# Shaping a nanobody interface against a Pseudomonas antidote protein

Target, the addiction module antidote protein from Pseudomonas: MAEQFTRFDAAEFLKTPEEMAAYLDACFEEDAGDGVLIRAALNDIARAQGMTQVARDAGLGRESLYKALSSTGNPEFATIMKVMKALGLRLHATAI

Starting binder, a 116-residue nanobody (VHH): QLQLVESGGGLVQAGGSLRLSCTASGSTDMMGWFRQGPGKEREFVAYIFRKSGVAYYADSVKGRFTISRDNAKNTLYLQMNSLKSEDTAVYYCAAFDLAENTIDVWGKGTRVTVSS

Computed backbone of the complex, before any changes:
Amino acid sequence: MAEQFTRFDAAEFLKTPEEMAAYLDACFEEDAGDGVLIRAALNDIARAQGMTQVARDAGLGRESLYKALSSTGNPEFATIMKVMKALGLRLHATAI
Amino acid sequence: QLQLVESGGGLVQAGGSLRLSCTASGSTDMMGWFRQGPGKEREFVAYIFRKSGVAYYADSVKGRFTISRDNAKNTLYLQMNSLKSEDTAVYYCAAFDLAENTIDVWGKGTRVTVSS
Repeated sequence: MAEQFTRFDAAEFLKTPEEMAAYLDACFEEDAGDGVLIRAALNDIARAQGMTQVARDAGLGRESLYKALSSTGNPEFATIMKVMKALGLRLHATAI
Repeated sequence: QLQLVESGGGLVQAGGSLRLSCTASGSTDMMGWFRQGPGKEREFVAYIFRKSGVAYYADSVKGRFTISRDNAKNTLYLQMNSLKSEDTAVYYCAAFDLAENTIDVWGKGTRVTVSS
């Protein structure tokens, strides 16, 4: 009961691929340049799609995915690329 | 400590409109609105990002409610149109910590009553 009043999970409201992509883009804009909000955003999107399924699609162990996207995670770039592909997302560069 | 103060609640007829405000004592990455109807659990209404202005809505309010913010004034808004009796609730402003995936601060709430 108390947990329902204090918990908010942005992932519960990411329903479509377009919403998920826009969410990640928004977090890129908010990120301080250290990638903390980017990893958090990928975690949110992965949870919205289902961590077990995302891990399977990325070719990762379920616990490896949880650790990589956790607040203390420091995933390798190759891991990030596998996760991005599993989420149905493509990285694209734009000049600032 | 960050503080959130809501205002703008009141009594309105079904089909009417109301605009809620929430003034924050500082800025945060994402802010949003929640509501709690009589005898119900607190539920999500909408949230909005600080810089991009990207917003997300609960299905029950899509197309009727618009969330916005004025960063210069640290103020969050909720424009509620086409109000229905089921929109009757106490509306709470909230600030979200994206890195921790937690709600940092809740406002005291402002009551909205929609009469038929």

The site combined a target loop bearing Phe8 with a helical surface including Phe13, Tyr23, Ala26, Glu30 and Leu37. Initially, binder Met30, Phe34, Phe44, Tyr47, Phe96 and Ile103 surrounded Phe8, while binder Phe49 and Tyr56 lay against the helices. Numbering is sequential along each chain and follows no antibody convention.

All structures and binding effects described here were computed, and none was measured experimentally. Each mutant was made from, and compared with, the template, meaning the best design up to that point.

## The helical face and the neighbouring loop

The Y56L+F96K mutant ranked far worse than the starting design. Binder Tyr56 had packed against target Leu14, Glu19 and Tyr23 and hydrogen-bonded to the helix backbone, whereas Leu56 kept only the Tyr23 packing. Lys96 lost the hold that Phe96 had on target Phe8, and the pose shifted. Either loss could have been responsible.

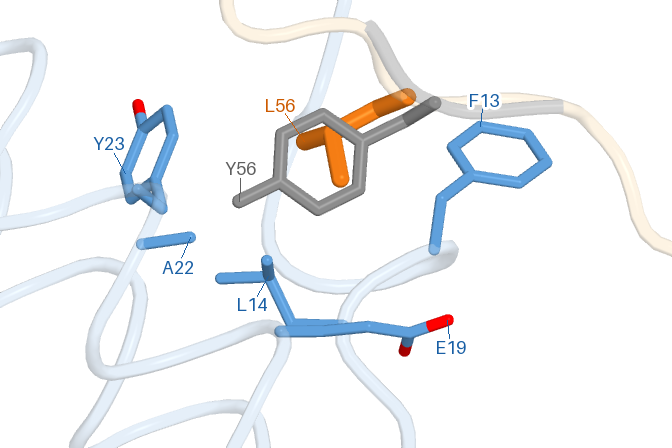
Y56L near target Leu14, Glu19 and Tyr23, with the old side chain gray, the new one orange and target residues blue. Only one of the repeated predictions is pictured each time, with dashes for its possible hydrogen bonds; the text goes by what most predictions agree on, which may be fewer bonds.

T102I was predicted to be harmless but no improvement, and was not kept. Unlike threonine, the isoleucine rested steadily on target Thr6, and binder Asn101 and Ile103 formed main-chain hydrogen bonds with target Phe8 and Thr6. Binder Tyr47 left target Tyr23, perhaps offsetting these gains.

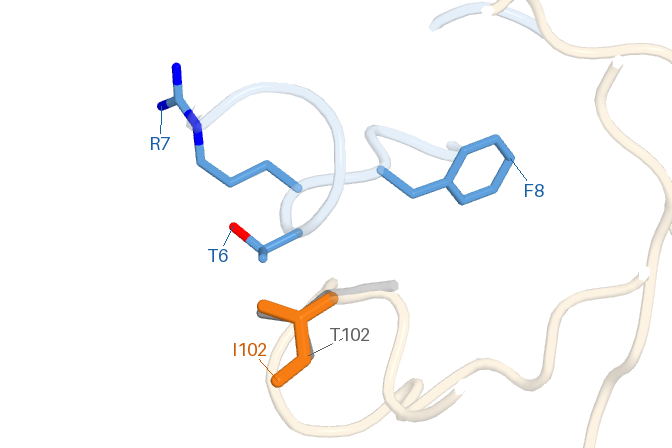
T102I beside target Thr6, Arg7 and Phe8.

Predicted binding was far weaker with F49N. The phenylalanine had covered target Tyr23, Ala26, Cys27 and Glu30, and the mutant could not be placed reliably on the target. A small polar amide was probably a poor match for this largely nonpolar patch.

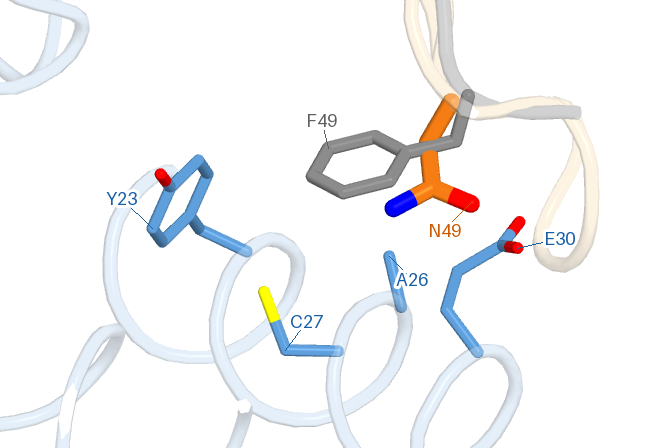
F49N overlaid on the template's pose, with target Tyr23, Ala26, Cys27 and Glu30.

S52T+I103L scored below the template. Thr52 kept the serine's contact with target Ala26 and added Glu29, but Leu103 gave up target Phe8 and only grazed Phe5 and Thr6. Looser packing around Phe8 was a plausible cause, although the changes were not separated.

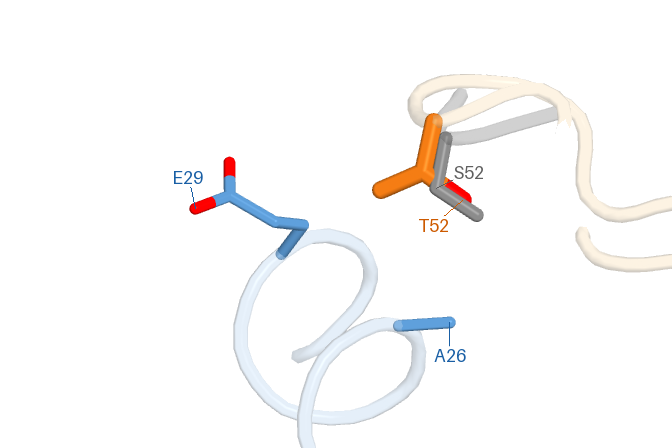
S52T beside target Ala26 and Glu29.

D29Y ranked better and entered the template. Binder Asp29 had held a negative charge close to target Glu30, whereas tyrosine packed against both Glu30 and Leu37. Relief of repulsion and added packing apparently outweighed the loss of contact between binder Phe49 and that glutamate.

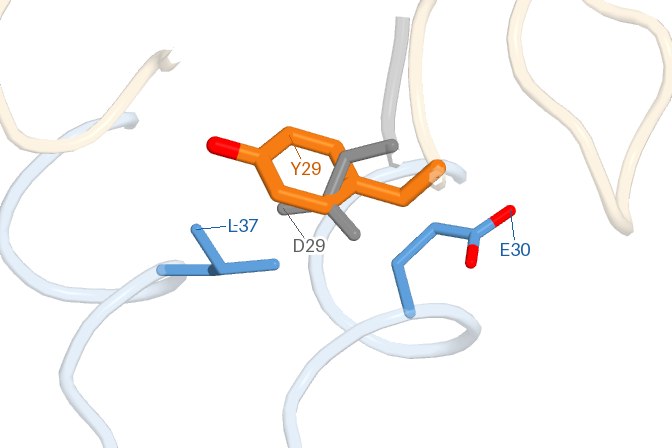
D29Y with target Glu30 and Leu37.

F96K+N101G was predicted to be harmful. Lys96 still packed against target Phe8 and also hydrogen-bonded to its backbone, but Gly101 lost the main-chain bond that Asn101 had made there. In the shifted pose, binder Phe44 and Ile103 also left Phe8, although Met30 reached it. Glycine may have made the binder loop too flexible.

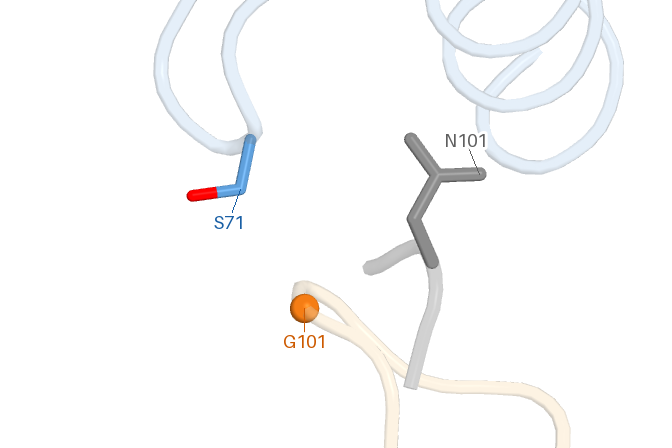
N101G near target Ser71, with the old binder overlaid on the new pose.

Y29D+F49L scored far below the template. The restored aspartate hardly reached target Glu30 and Leu37, while Leu49 lay against target Ala26 and Glu30 without the ring's contacts to Tyr23 and Cys27. Binder Arg50 also lost its salt bridge to Glu30. The reversion undid an earlier gain, so the leucine's own cost remained uncertain.

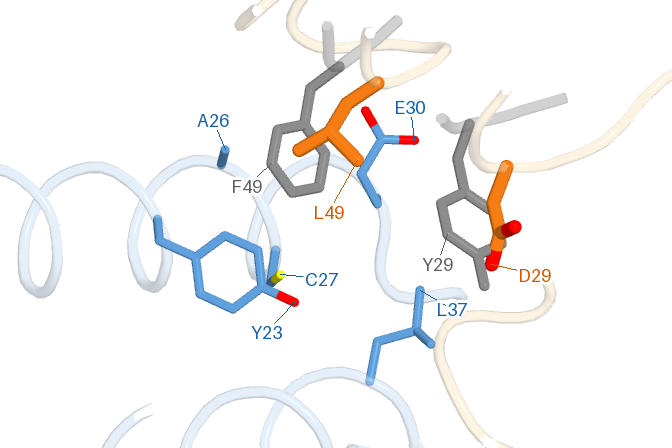
Y29D+F49L among target Tyr23, Ala26, Cys27, Glu30 and Leu37.

## The long binder loop and the interface rim

Predicted binding was stronger for M30L+T102I, and both changes were carried forward. Ile102 settled against target Phe5 and Thr6, where threonine had only skimmed the loop, while Leu30 lost the methionine's marginal contact with target Phe8. The new packing may have helped, but T102I alone had been neutral in the starting design, so neither change could be credited separately.

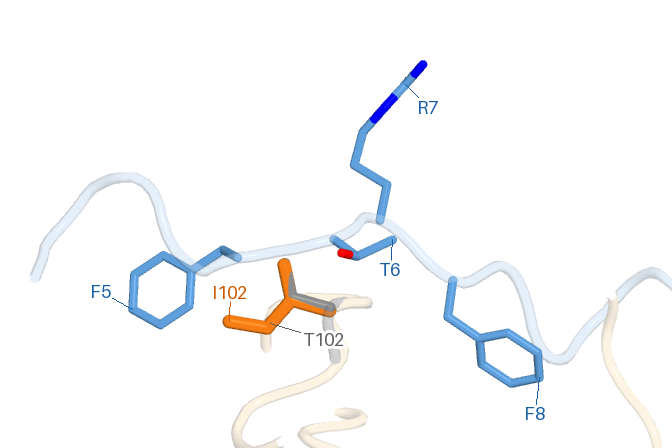
T102I alongside target Phe5, Thr6, Arg7 and Phe8.

N101G+I103Y ranked worse than this new template. Binder Asn101 and Ile103 had paired with the backbone of target Phe8 and Thr6, and Ile103 had packed against both. Their replacements merely brushed target Arg7 and Glu3, and binder Ile102 and Trp106 lost contacts with Thr6, suggesting that the paired loops had separated.

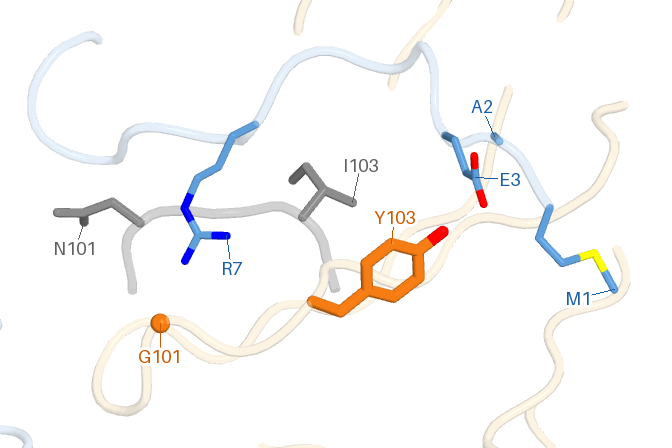
N101G+I103Y near target Glu3 and Arg7, with the old binder overlaid on the new pose.

Y29F was predicted to be very harmful. Phenylalanine packed against target Glu30 and Leu37 just as tyrosine had. Elsewhere, binder Leu98 gained target Tyr23 and Ala40, and binder Val54 lost target Ala22. The hydroxyl seemed to matter, but the contacts did not show why.

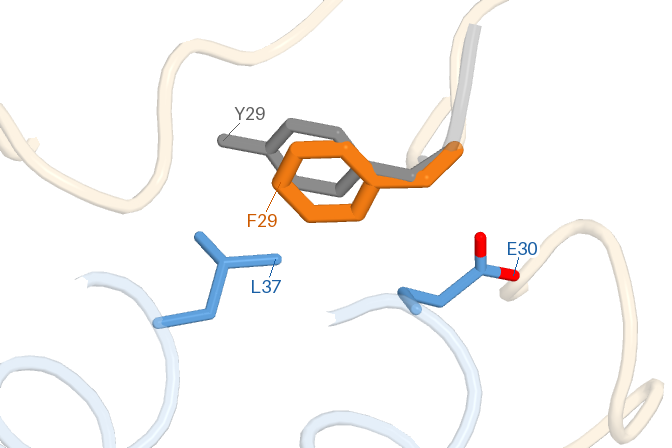
Y29F with target Glu30 and Leu37.

D104E left the ranking essentially unchanged and was not adopted. The aspartate had scarcely touched target Phe5, and the glutamate found no stable partner. Retaining the charge at a position peripheral in this pose probably disturbed little.

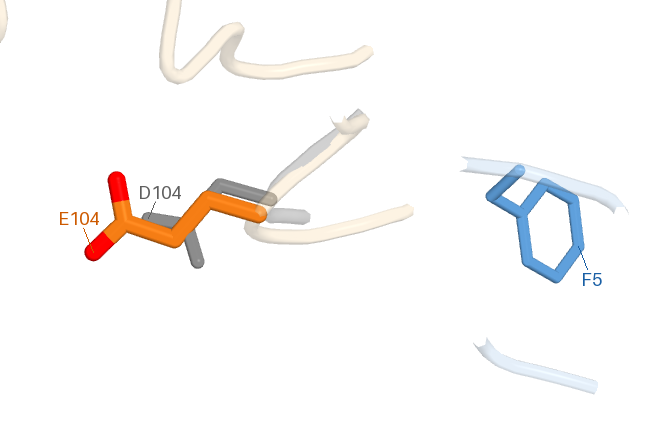
D104E near target Phe5.

With A99E+I102D, predicted binding was weaker. Glu99 packed against target Val36, which alanine had only grazed, but Asp102 abandoned target Phe5 and Thr6, and the main-chain bonds of binder Asn101 and Ile103 disappeared. Added negative charge may have unsettled a loop that had relied partly on nonpolar packing.

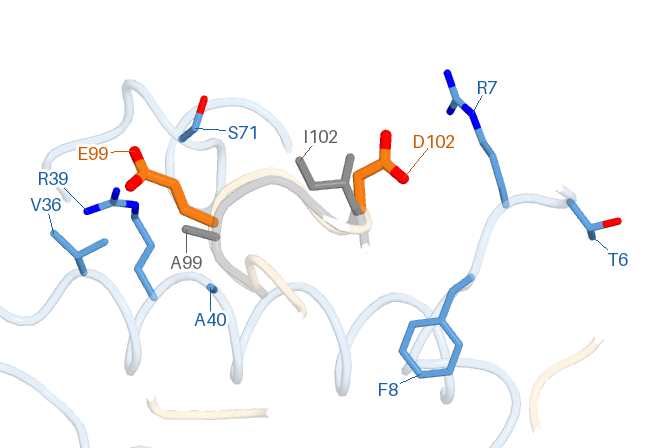
A99E+I102D with target Thr6, Phe8, Val36 and Ala40.

F49Q+N101Q ranked far worse. No dependable pose emerged to replace the one in which Phe49 covered target Tyr23, Ala26 and Cys27 and Asn101 bonded to target Phe8. The resemblance to F49N pointed to the amide at binder position 49, although Gln101 may have contributed.

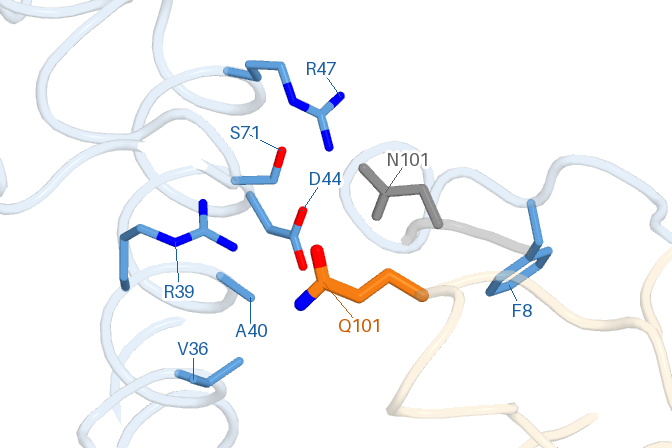
N101Q overlaid on the template's pose, with target Phe8, Arg39, Asp44 and Arg47.

The single change N101Y scored far below the template. Tyrosine hydrogen-bonded to target Asn43, Asp44 and Arg47, but the asparagine's main-chain bond to target Phe8 was lost, as were contacts of binder Ile102, Ile103 and Trp106 with target Thr6. Reaching the new partners apparently drew the loop away from more valuable ones.

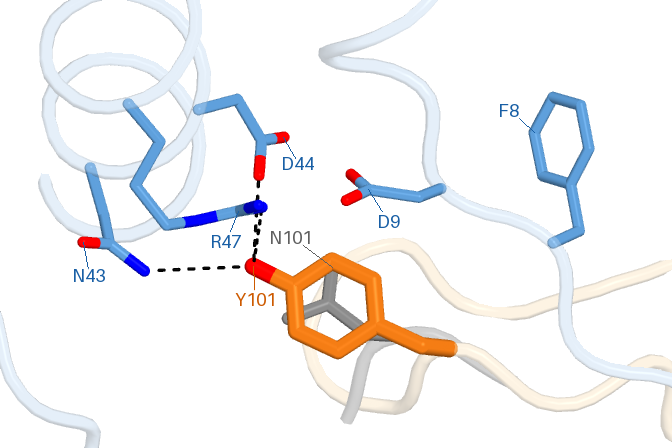
N101Y among target Phe8, Asn43, Asp44 and Arg47.

## The framework face around target Phe8

Y56L+F96K, applied to the current template, ranked better and was kept. Leu56 exchanged the tyrosine's hydrogen bonds and its contacts with target Leu14 and Tyr23 for packing on Phe13, while retaining Glu19. Lys96 lay against target Phe8, as phenylalanine had, and added a hydrogen bond to its backbone, a dual role suited to a long aliphatic chain ending in an amine. The pose shifted, bringing binder Leu30, Phe34 and Arg42 to target Phe8, Phe13 and Phe5, respectively. Since the same pair had ranked far worse in the starting design, its benefit appeared to depend on one or more of D29Y, M30L and T102I.

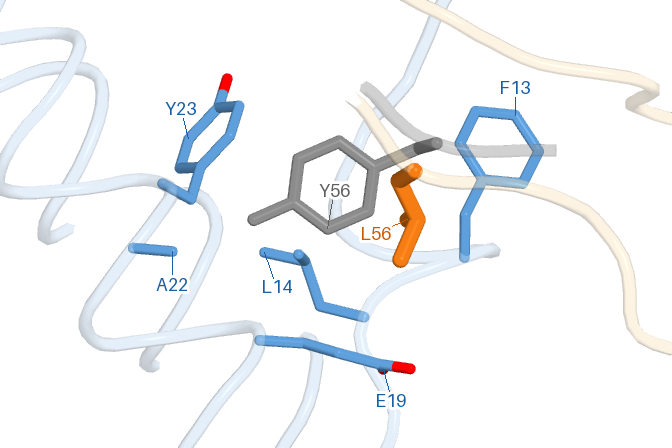
Y56L with target Phe13, Leu14, Glu19 and Tyr23.

G32F was predicted to be strongly harmful. Glycine had lain just within reach of target Phe8, while the new ring only brushed Phe13. The binder moved, and its Leu30 and Tyr47 lost Phe8, suggesting that there was little room for added bulk.

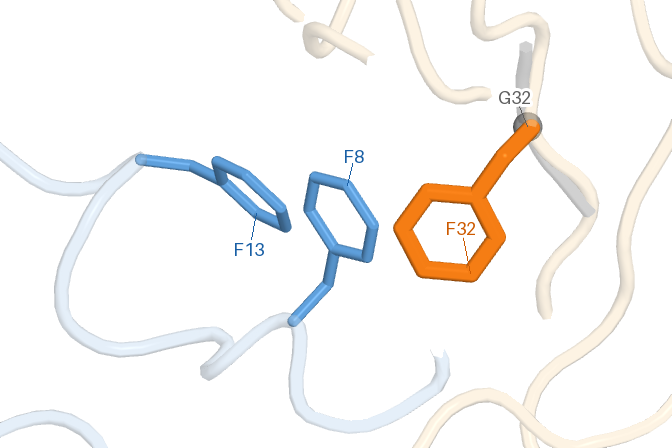
G32F near target Phe8 and Phe13.

K96W made predicted binding far weaker. Tryptophan still packed against target Phe8 but lacked the lysine's hydrogen bond to its backbone. The pose changed, and the recently gained contacts of binder Leu30, Phe34 and Arg42 were lost. The slender lysine thus seemed to support that arrangement in a way the bulky ring could not.

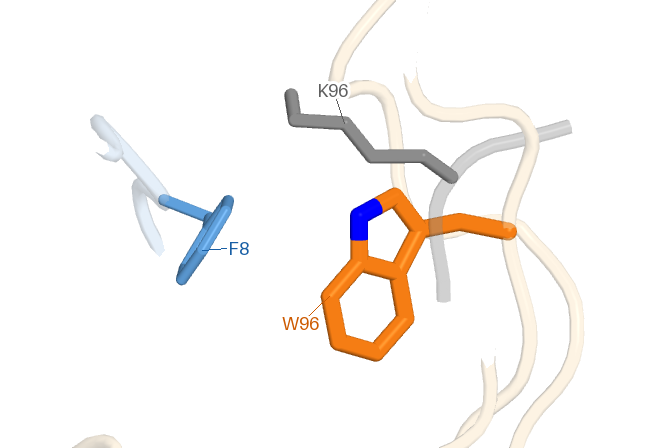
K96W beside target Phe8.

The Y29N+K51H mutant ranked far worse. His51 preserved the lysine's packing and main-chain hydrogen bond to target Glu30, whereas Asn29 hardly met Glu30 and lost Leu37. As the pose shifted, binder Phe34 and Arg42 left target Phe13 and Phe5. Removal of the tyrosine was the likelier cause, given Y29F, but was not isolated here.

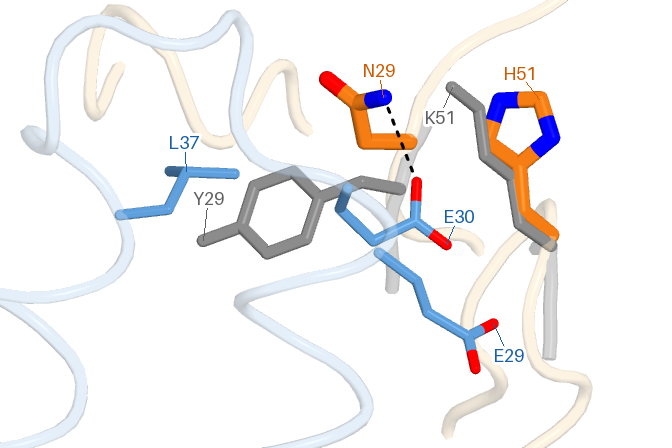
Y29N+K51H with target Glu29, Glu30 and Leu37.

A95W scored far below the template. Alanine had marginal contact with target Phe8, and tryptophan made no lasting contact with the target. The binder shifted, separating its Phe34, Arg42 and Tyr47 from partners at target Phe13, Phe5 and Tyr23. The large ring may have acted indirectly, by disturbing the nanobody's own packing.

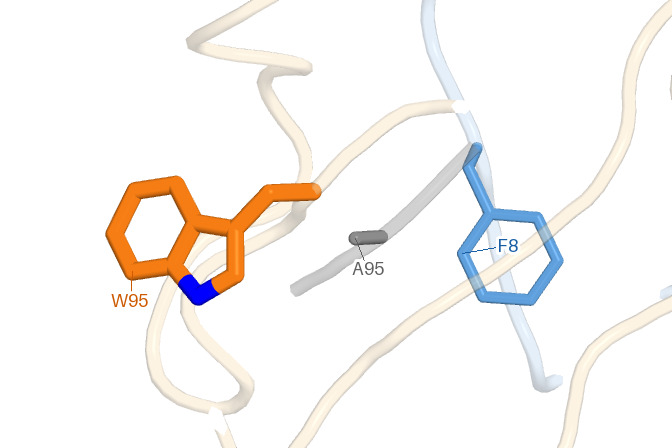
A95W near target Phe8.

## The interface as a whole

The best design carried D29Y+M30L+Y56L+F96K+T102I. It ranked far better than the start, and its interface was predicted with confidence.

Final sequence: QLQLVESGGGLVQAGGSLRLSCTASGSTYLMGWFRQGPGKEREFVAYIFRKSGVALYADSVKGRFTISRDNAKNTLYLQMNSLKSEDTAVYYCAAKDLAENIIDVWGKGTRVTVSS

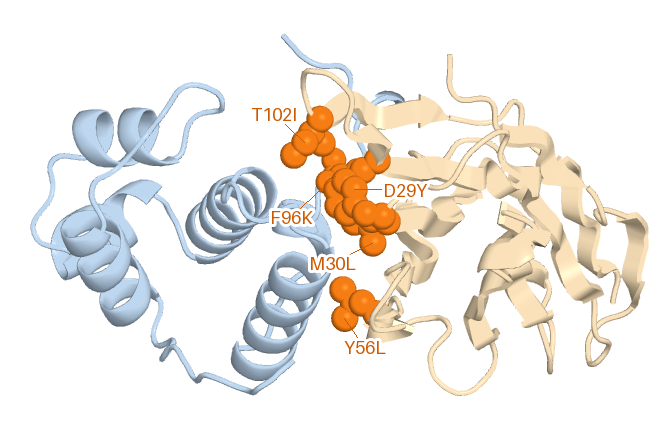
The final complex, with the target pale blue, the binder pale orange and side chains that differ from the start as orange spheres.

The predictions favored a binder that enclosed target Phe8 and hydrogen-bonded to the adjoining backbone. In the final pose, binder Leu30, Phe34, Tyr47 and Ala94 supplied nonpolar packing, while Arg42, Lys96, Asp104 and Trp106 both packed against that loop and bonded to its main chain. On the helices, the preferred features were an aromatic ring at binder position 49 over target Tyr23, Ala26 and Cys27, and tyrosine specifically at position 29 against target Glu30 and Leu37, with binder Arg50 countering the glutamate's charge. Leucine at 56 with lysine at 96 was favored only after the earlier changes, and nonpolar Ile102, adopted together with Leu30, finished against target Leu37.

The predictions argued against an acid at binder position 29, polar amides at 49, bulky rings at 32 and 95, tryptophan at 96, and changes around 101 to 103 that loosened the binder's hold on the target's Phe8 loop.